Helical minibinder designs against an Olivibacter sigma-70 factor

The starting design is a 65-residue minibinder with two helices joined by an acidic loop, both lying against an RNA polymerase sigma-70 factor from Olivibacter, or possibly one domain of it. All structures and binding effects described here are computed predictions, not experimental measurements.

Target sequence: MDTRIIAIRAGNQKAFRLFYDDLKHPIYNYAFRFFRSAILAEEIVQEVFMQIWKHRATLDPTQSAKAYTYRIARNLIYNKLKEIVRHEEYINHVFYSHAVSHEAVEDSLDYKELQQLYEEAISKLPPQRQLIFRMSRIEFLSHEEIADQLAISKNTVKDQIVKALKFIKQYMLAHTEFTMGLIGALFLMNT

Starting design: MKEEKKRRIIIYLYLLSYLLYRFEYVFENIDDDDDDDDDDDDALIGILEMFIKFANELFKEIKKN

Predicted structure:
């Protein structure tokens, strides 16, 4: 039971402020990596914590508050990315130029579903590397927290996560022609 | 209706290209940053999973009709 969440549910503004101060920097940095924009990252932080406060009555003190906060952030980032791209002027340019054809995308679709490839890549990691990666992915535990739980060094945790990400990237690139076809089809949009 | 579908496909293709670019950038710069490497790991996992989510949505869009 997370006592901070219980207090926030009851409307305790001091508990909410402490929770905000604890997580605002991590959430800002997380969003900044998606947008490379201080303005957009700040908007995500404000929106995340506004939603937590607004819906405080539904908070579950038995679940990780950090993981819940990141889940909200991820949903907000997802919606913001779609909004921004939907209104981008060069989406219209690509559309009217016919640079990307429906047929070219369909021809690249003889592939495994990317979610399946992702889970396969994770399952092929050595057992401890897989455990560490899942702890980071699901619980958003810090390197120090994972190190403490597994009785290993913080540097070992970082090394395992970097190696996991490198393997997963290479595995997915090696096993999907969809990604290669997609990159070719979108080449003009990056110029 | 075909035109709207085509526009949605282009939007997803752009989103996927953007997220792939962001993943590569963050990954290649993972050791250049400050003391807090945890933020980069969380972001890399988040970007990868969001890429997969948009890819799945694109796949569903193509299979419609």

Helix 1 runs from the target's F95 and I91, past V85 and L81, to L165 and K169. Helix 2 begins with aspartates facing the target's R33, H143 and K158, then sets mostly hydrophobic side chains against its F34, Y78, L114 and Y118. Midway along, binder E49 pairs with target R74 and R137. Each design that follows mutates the best design so far and is compared with it.

The first design carries I11E, E24D and K60E. On helix 1, I11 rests against target R86 and E24 forms a salt bridge with target K169, while K60 on helix 2 has no steady partner. By prediction, the set is likely an improvement, and all three mutations are carried forward. E11 lies against target V85, D24 keeps the salt bridge, and E60 stays unpaired. Target K82 gains a hydrogen bond from binder Y12 and a salt bridge from binder E57. Extra negative charge may suit this basic stretch, though no single mutation can be credited.

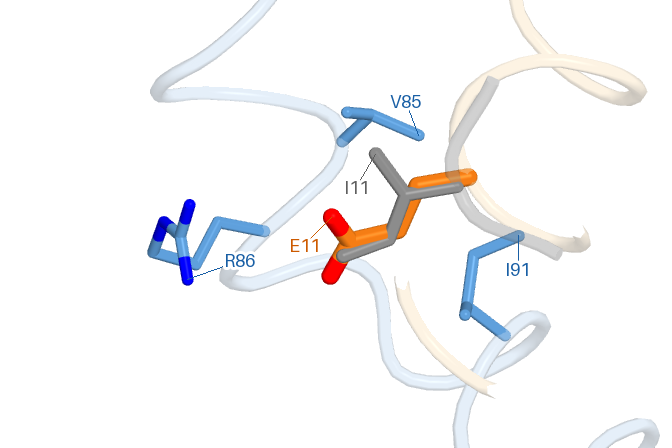
I11E near V85, R86 and I91, with the old side chain in gray, the new one in orange and target residues in blue. Throughout, dashed lines are the polar contacts of just the one model drawn; some don't hold up in repeat predictions, and the text doesn't count them.

Next come Y14T, M50L and N56I. Y14 spreads across target V85, E88, Y90, I91 and M189. On helix 2, M50 sits among target F34, R74, I77 and Y78, and N56 grazes target Y111 and Q115. Think of this set as a predicted downgrade to binding. T14 reaches only V85 and L50 loses I77, although I56 packs against Y111 and L114. Removing the broad tyrosine ring is a plausible cost.

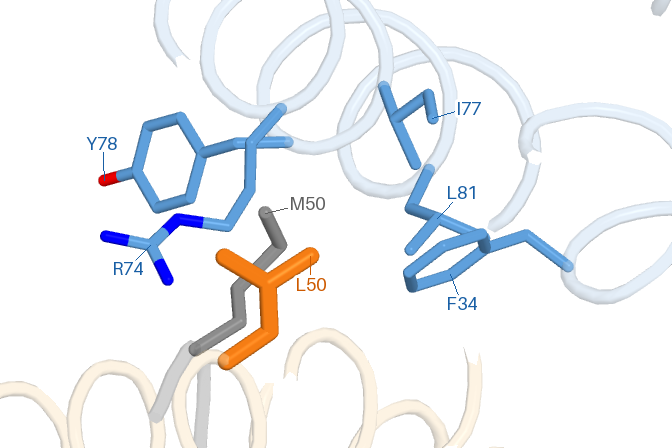
M50L among target F34, R74, I77, Y78 and L81.

E3D and L15F both alter helix 1, where E3 touches target F95 and L15 touches target L81 and V85. With them in place, predicted binding is far weaker than for the best design so far. Both new residues keep those partners, but binder Y12 loses its bond to target K82 and binder Y18 leaves target L81. Phenylalanine may crowd its neighbors, though the contacts hardly explain so large a drop.

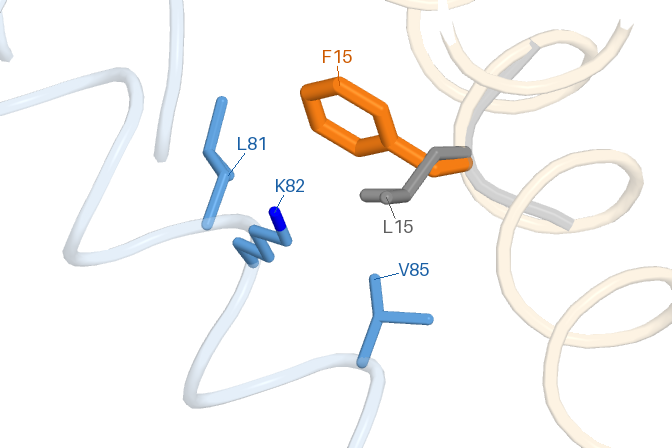
L15F beside target L81, K82 and V85.

Another design combines I10L, E11I and D39N. I10 packs against target I91, V94 and F95, E11 touches target V85, and D39, early in helix 2, hydrogen-bonds to target N29. The model estimates that these mutations diminish binding. L10 keeps F95 but trades I91 and V94 for V100, I11 regains R86, and N39 loses the hydrogen bond. Binder E3 and K6 also leave target F95, suggesting that the start of helix 1 sits less snugly.

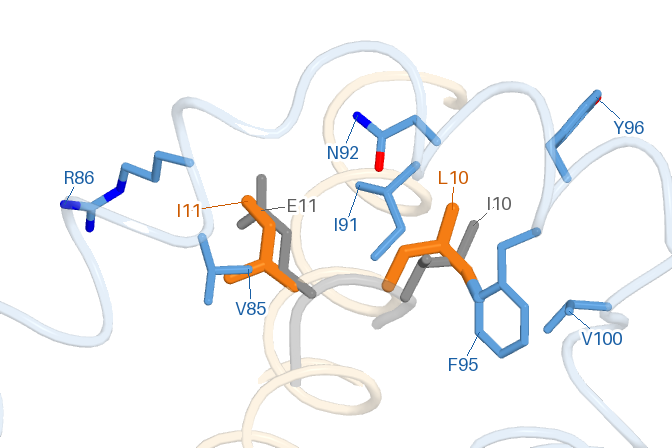
I10L and E11I with target V85, R86, I91, N92, F95, Y96 and V100.

I30A, D42E and I62Q change the loop and helix 2. I30 brushes target K158 and V162, D42 lies against target Y30, and I62 against target E106. In the model, this is likely a large setback. The binder finds no reliable placement, so there are no new contacts from which to assign a cause.

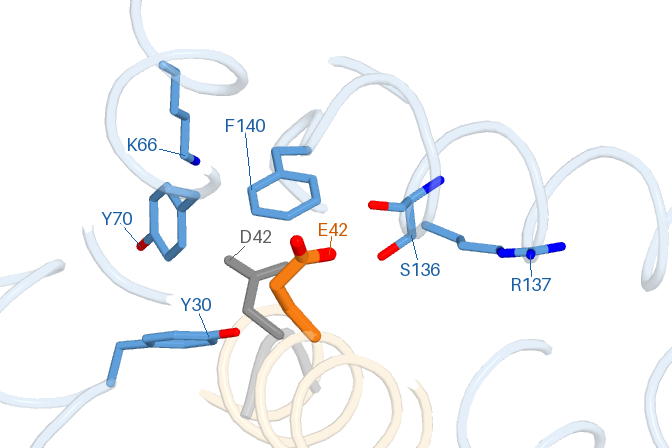
D42E, laid onto the earlier design's pose, near target Y30, K66, Y70, S136, R137 and F140.

E11S and A43L are then tried with M50L. E11 touches target V85, A43 on helix 2 touches target R33, and M50 sits between target F34 and Y78. Think of these as a large predicted downgrade. Again the model cannot place the binder with confidence. Leucine may be too bulky for the space alanine occupies, but that is conjecture.

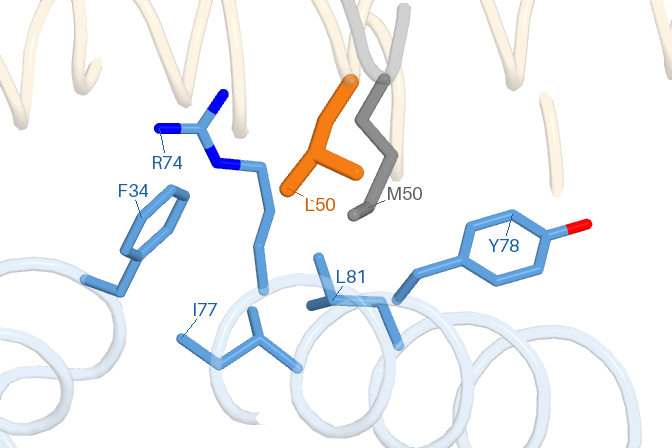
M50L with target F34, R74, I77, Y78 and L81.

The next design carries Y12D, L48K and F54W. Y12 hydrogen-bonds to target K82, while on helix 2, L48 packs against target Y118 and F54 against target Y78, L81 and K82. With these in place, predicted binding is far weaker than for the best design so far, and no dependable pose emerges. A charge at a hydrophobic contact, a larger ring or the loss of tyrosine could each be responsible.

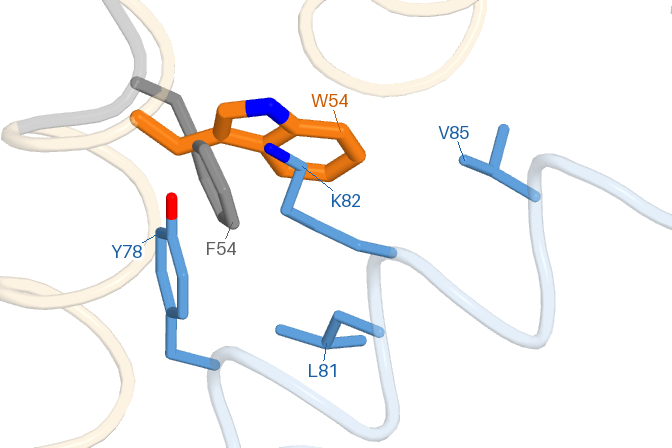
F54W, laid onto the earlier design's pose, beside target Y78, L81, K82 and V85.

D42E returns, paired with E57N. D42 touches target Y30, and E57, late in helix 2, hydrogen-bonds to target Y78 and pairs with target K82. The model estimates that the pair reduces binding. E42 reaches Y70 and forms a salt bridge with R74. N57 keeps the bond to Y78 but loses the salt bridge, and binder Y12 also releases target K82. The losses at K82 may outweigh the new charge pair.

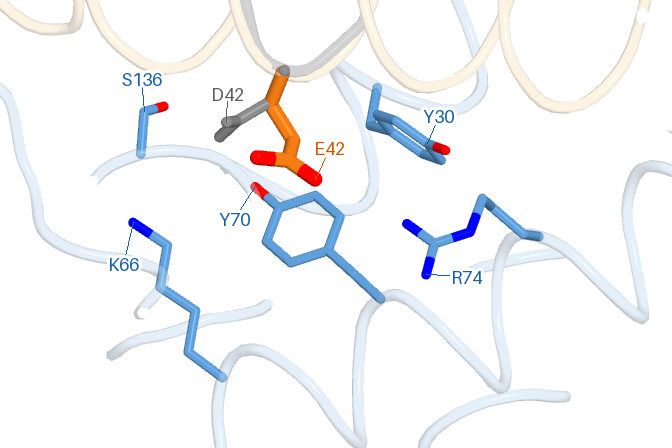
D42E among target Y30, K66, Y70, R74 and S136.

D41Y and D42Y replace neighboring aspartates early in helix 2. D41 hydrogen-bonds to target H143 and touches target I161, and D42 touches target Y30. By prediction, the pair is likely an improvement, and both tyrosines join the best design so far. Y41 packs against H143, K158, I161 and V162. Y42 lies among Y30, K66, Y70 and F140, hydrogen-bonding to K66 and to the backbone of F140, L141 and S142. The rings probably fill space that short aspartates leave open, though their separate shares are unknown.

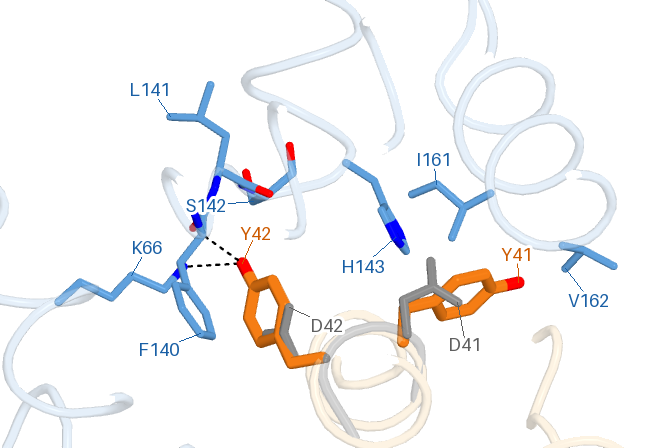
D41Y and D42Y with target K66, F140, L141, S142, H143, I161 and V162.

S17N and D37E follow. S17 on helix 1 only skims target F187, and D37 on helix 2 forms a salt bridge with target K158. Think of them as neutral for predicted binding; neither is kept. N17 remains marginal, now near target G184. The longer E37 pairs with both K154 and K158, but binder Y41 loses target K158 and binder F27 loses target V162, which may cancel the gain.

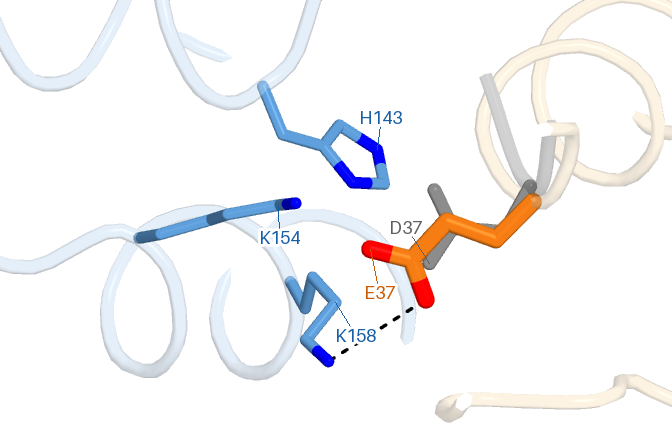
D37E near target H143, K154 and K158.

Another design combines E11N, L20I and L44H. E11 touches target V85, L20 on helix 1 packs against target M180, and L44 on helix 2 against target L165. With these in place, predicted binding is far weaker than for the best design so far. The binder shifts, and N11 bonds to the backbone of target V85 and E88, but I20 and H44 scarcely reach the target. Binder E3 and K6 leave target F95. Losing the leucine packing plausibly costs more than the new bonds return.

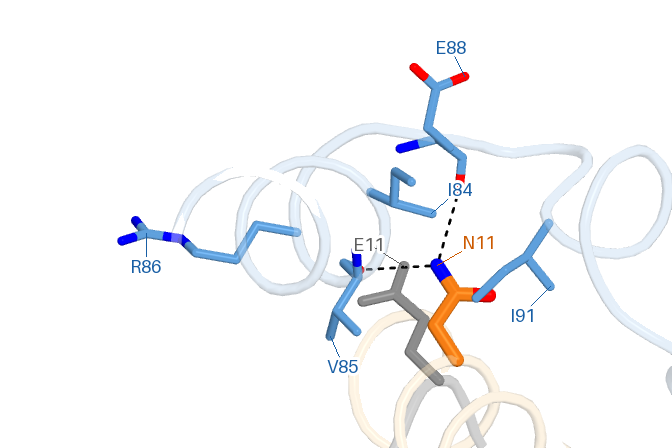
E11N with target I84, V85, R86, E88 and I91.

Next are V26T, F51W and I62V. V26 on helix 1 rests on target R33. On helix 2, F51 grazes target L114, and I62 packs against target V105, E106 and L109. The model estimates little change in binding, and the set is dropped. T26 loosens from R33, W51 reaches L173 and M180, and V62 moves to I183. Packing seems to be redistributed without net benefit.

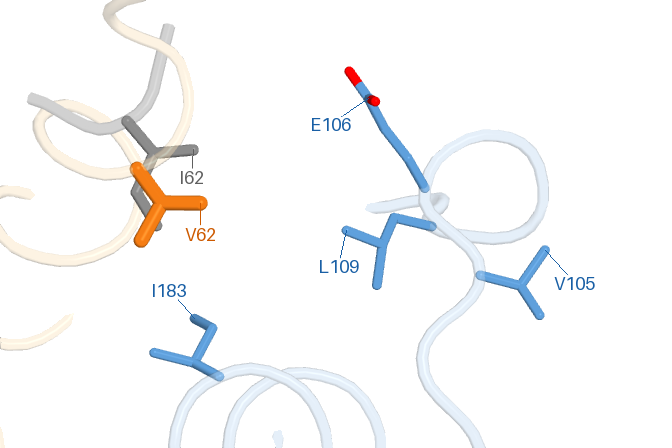
I62V with target V105, E106, L109 and I183.

Y42F, I52V and F59T all fall on helix 2. Y42 packs and hydrogen-bonds around target K66 and F140, I52 touches target L114, Q115, Y118 and M172, and F59 touches target L109. In the model this is likely a wash, so the best design so far stands. F42 keeps the packing without the hydrogen bonds, V52 loses only L114, and T59 makes little contact. This suggests that the ring at position 42 matters more than its hydroxyl.

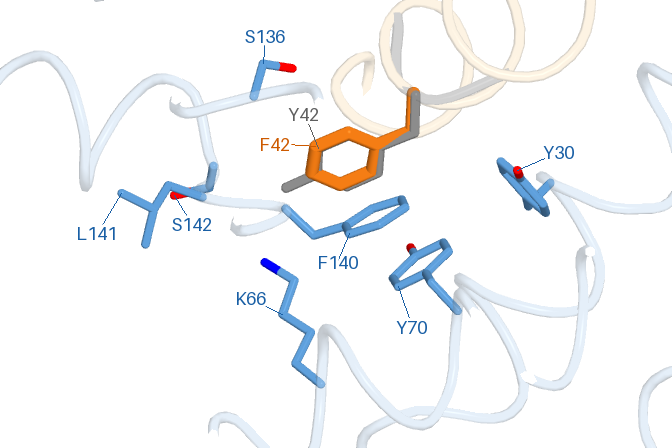
Y42F among target Y30, K66, Y70, S136, F140, L141 and S142.

F23N and D24S sit late in helix 1, where F23 packs against target L165 and K169 and D24 pairs with that same lysine. Think of them as a large downgrade to predicted binding. N23 merely brushes target R33 and R36, and S24 has no steady partner. Binder Y18 and R22 also lose their bonds to the backbone of target F34 and R33. The ring and the acid together probably anchor this end of the helix.

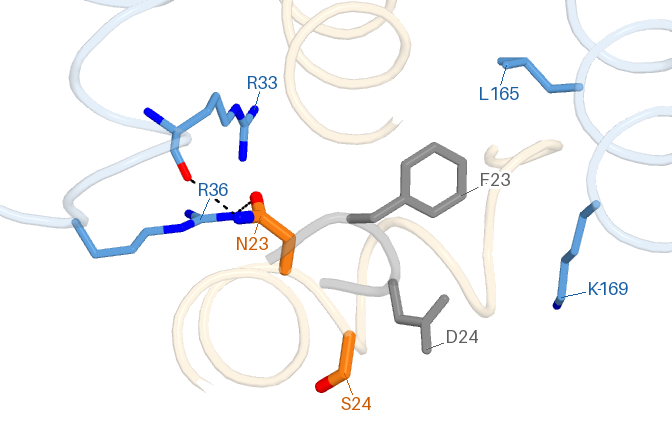
F23N and D24S with target R33, R36, L165 and K169.

D37E is tried again, now with E49D. D37 pairs with target K158, while E49 forms salt bridges with target R74 and R137 and hydrogen-bonds to target Y118. With both in place, predicted binding is about the same as for the best design so far, and neither is kept. E37 again adds K154, and D49 preserves the salt bridges and hydrogen bond. Charge appears to matter more than length at these positions.

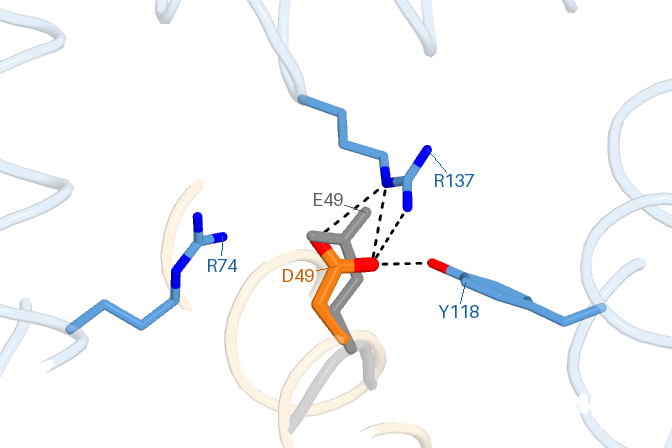
E49D with target R74, Y118 and R137.

F27M is paired with M50L. F27 on helix 1 packs against target V162 and K166, and M50 against target F34, R74, I77 and Y78. The model estimates that binding is essentially unchanged, so these are also left out. M27 adds L165, while L50 again loses I77. Unless M27 masks a cost, leucine is tolerated at position 50, which points to its companion mutations in the earlier losses.

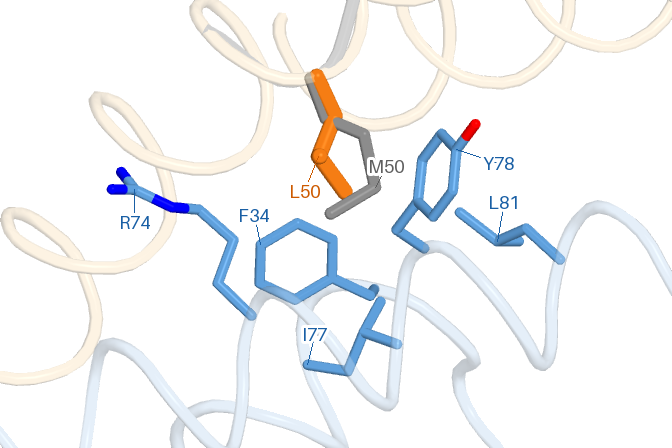
M50L beside target F34, R74, I77, Y78 and L81.

The best design overall carries I11E, E24D, K60E, D41Y and D42Y. It is predicted to bind better than the start, with a confidently modelled interface.

Final design: MKEEKKRRIIEYLYLLSYLLYRFDYVFENIDDDDDDDDDDYYALIGILEMFIKFANELFEEIKKN

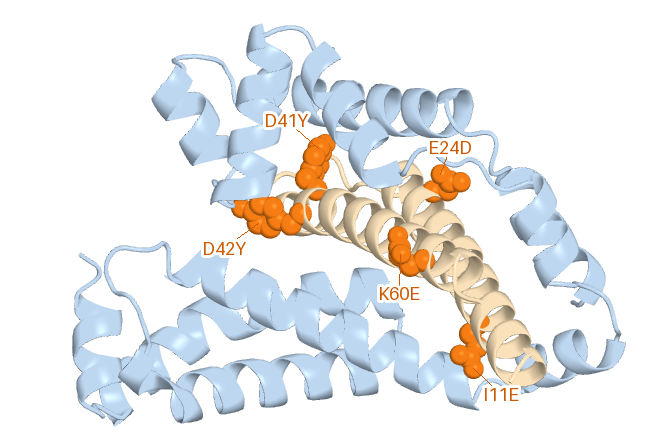
The final complex, with the target in pale blue, the binder in pale orange and side chains that differ from the start as orange spheres.

Because every design changes several residues, advice on single positions is inferred. The predictions favor aromatic rings at binder positions 41 and 42, against the target's H143 to V162 surface and its Y30, Y70 and F140 patch, with tyrosine or phenylalanine serving at 42. They favor acids at binder 24, 49 and 57, facing target K169, the R74 and R137 pair, and K82, respectively. Either acid serves at 37 and 49, and glutamate at 11 appears in the best design.

The predictions also favor keeping the binder's hydrophobic and aromatic contacts: I10 and Y14 near target I91, L15 and F54 near target L81, F23 and L44 on target L165, and L48 on target Y118. They lean against polar replacements at 23, 44 and 48, extra bulk at 15, 43 and 54, and changes that release target K82. Binder positions 27, 50, 51, 52 and 59 appear more forgiving, though the changes tried there bring no predicted gain.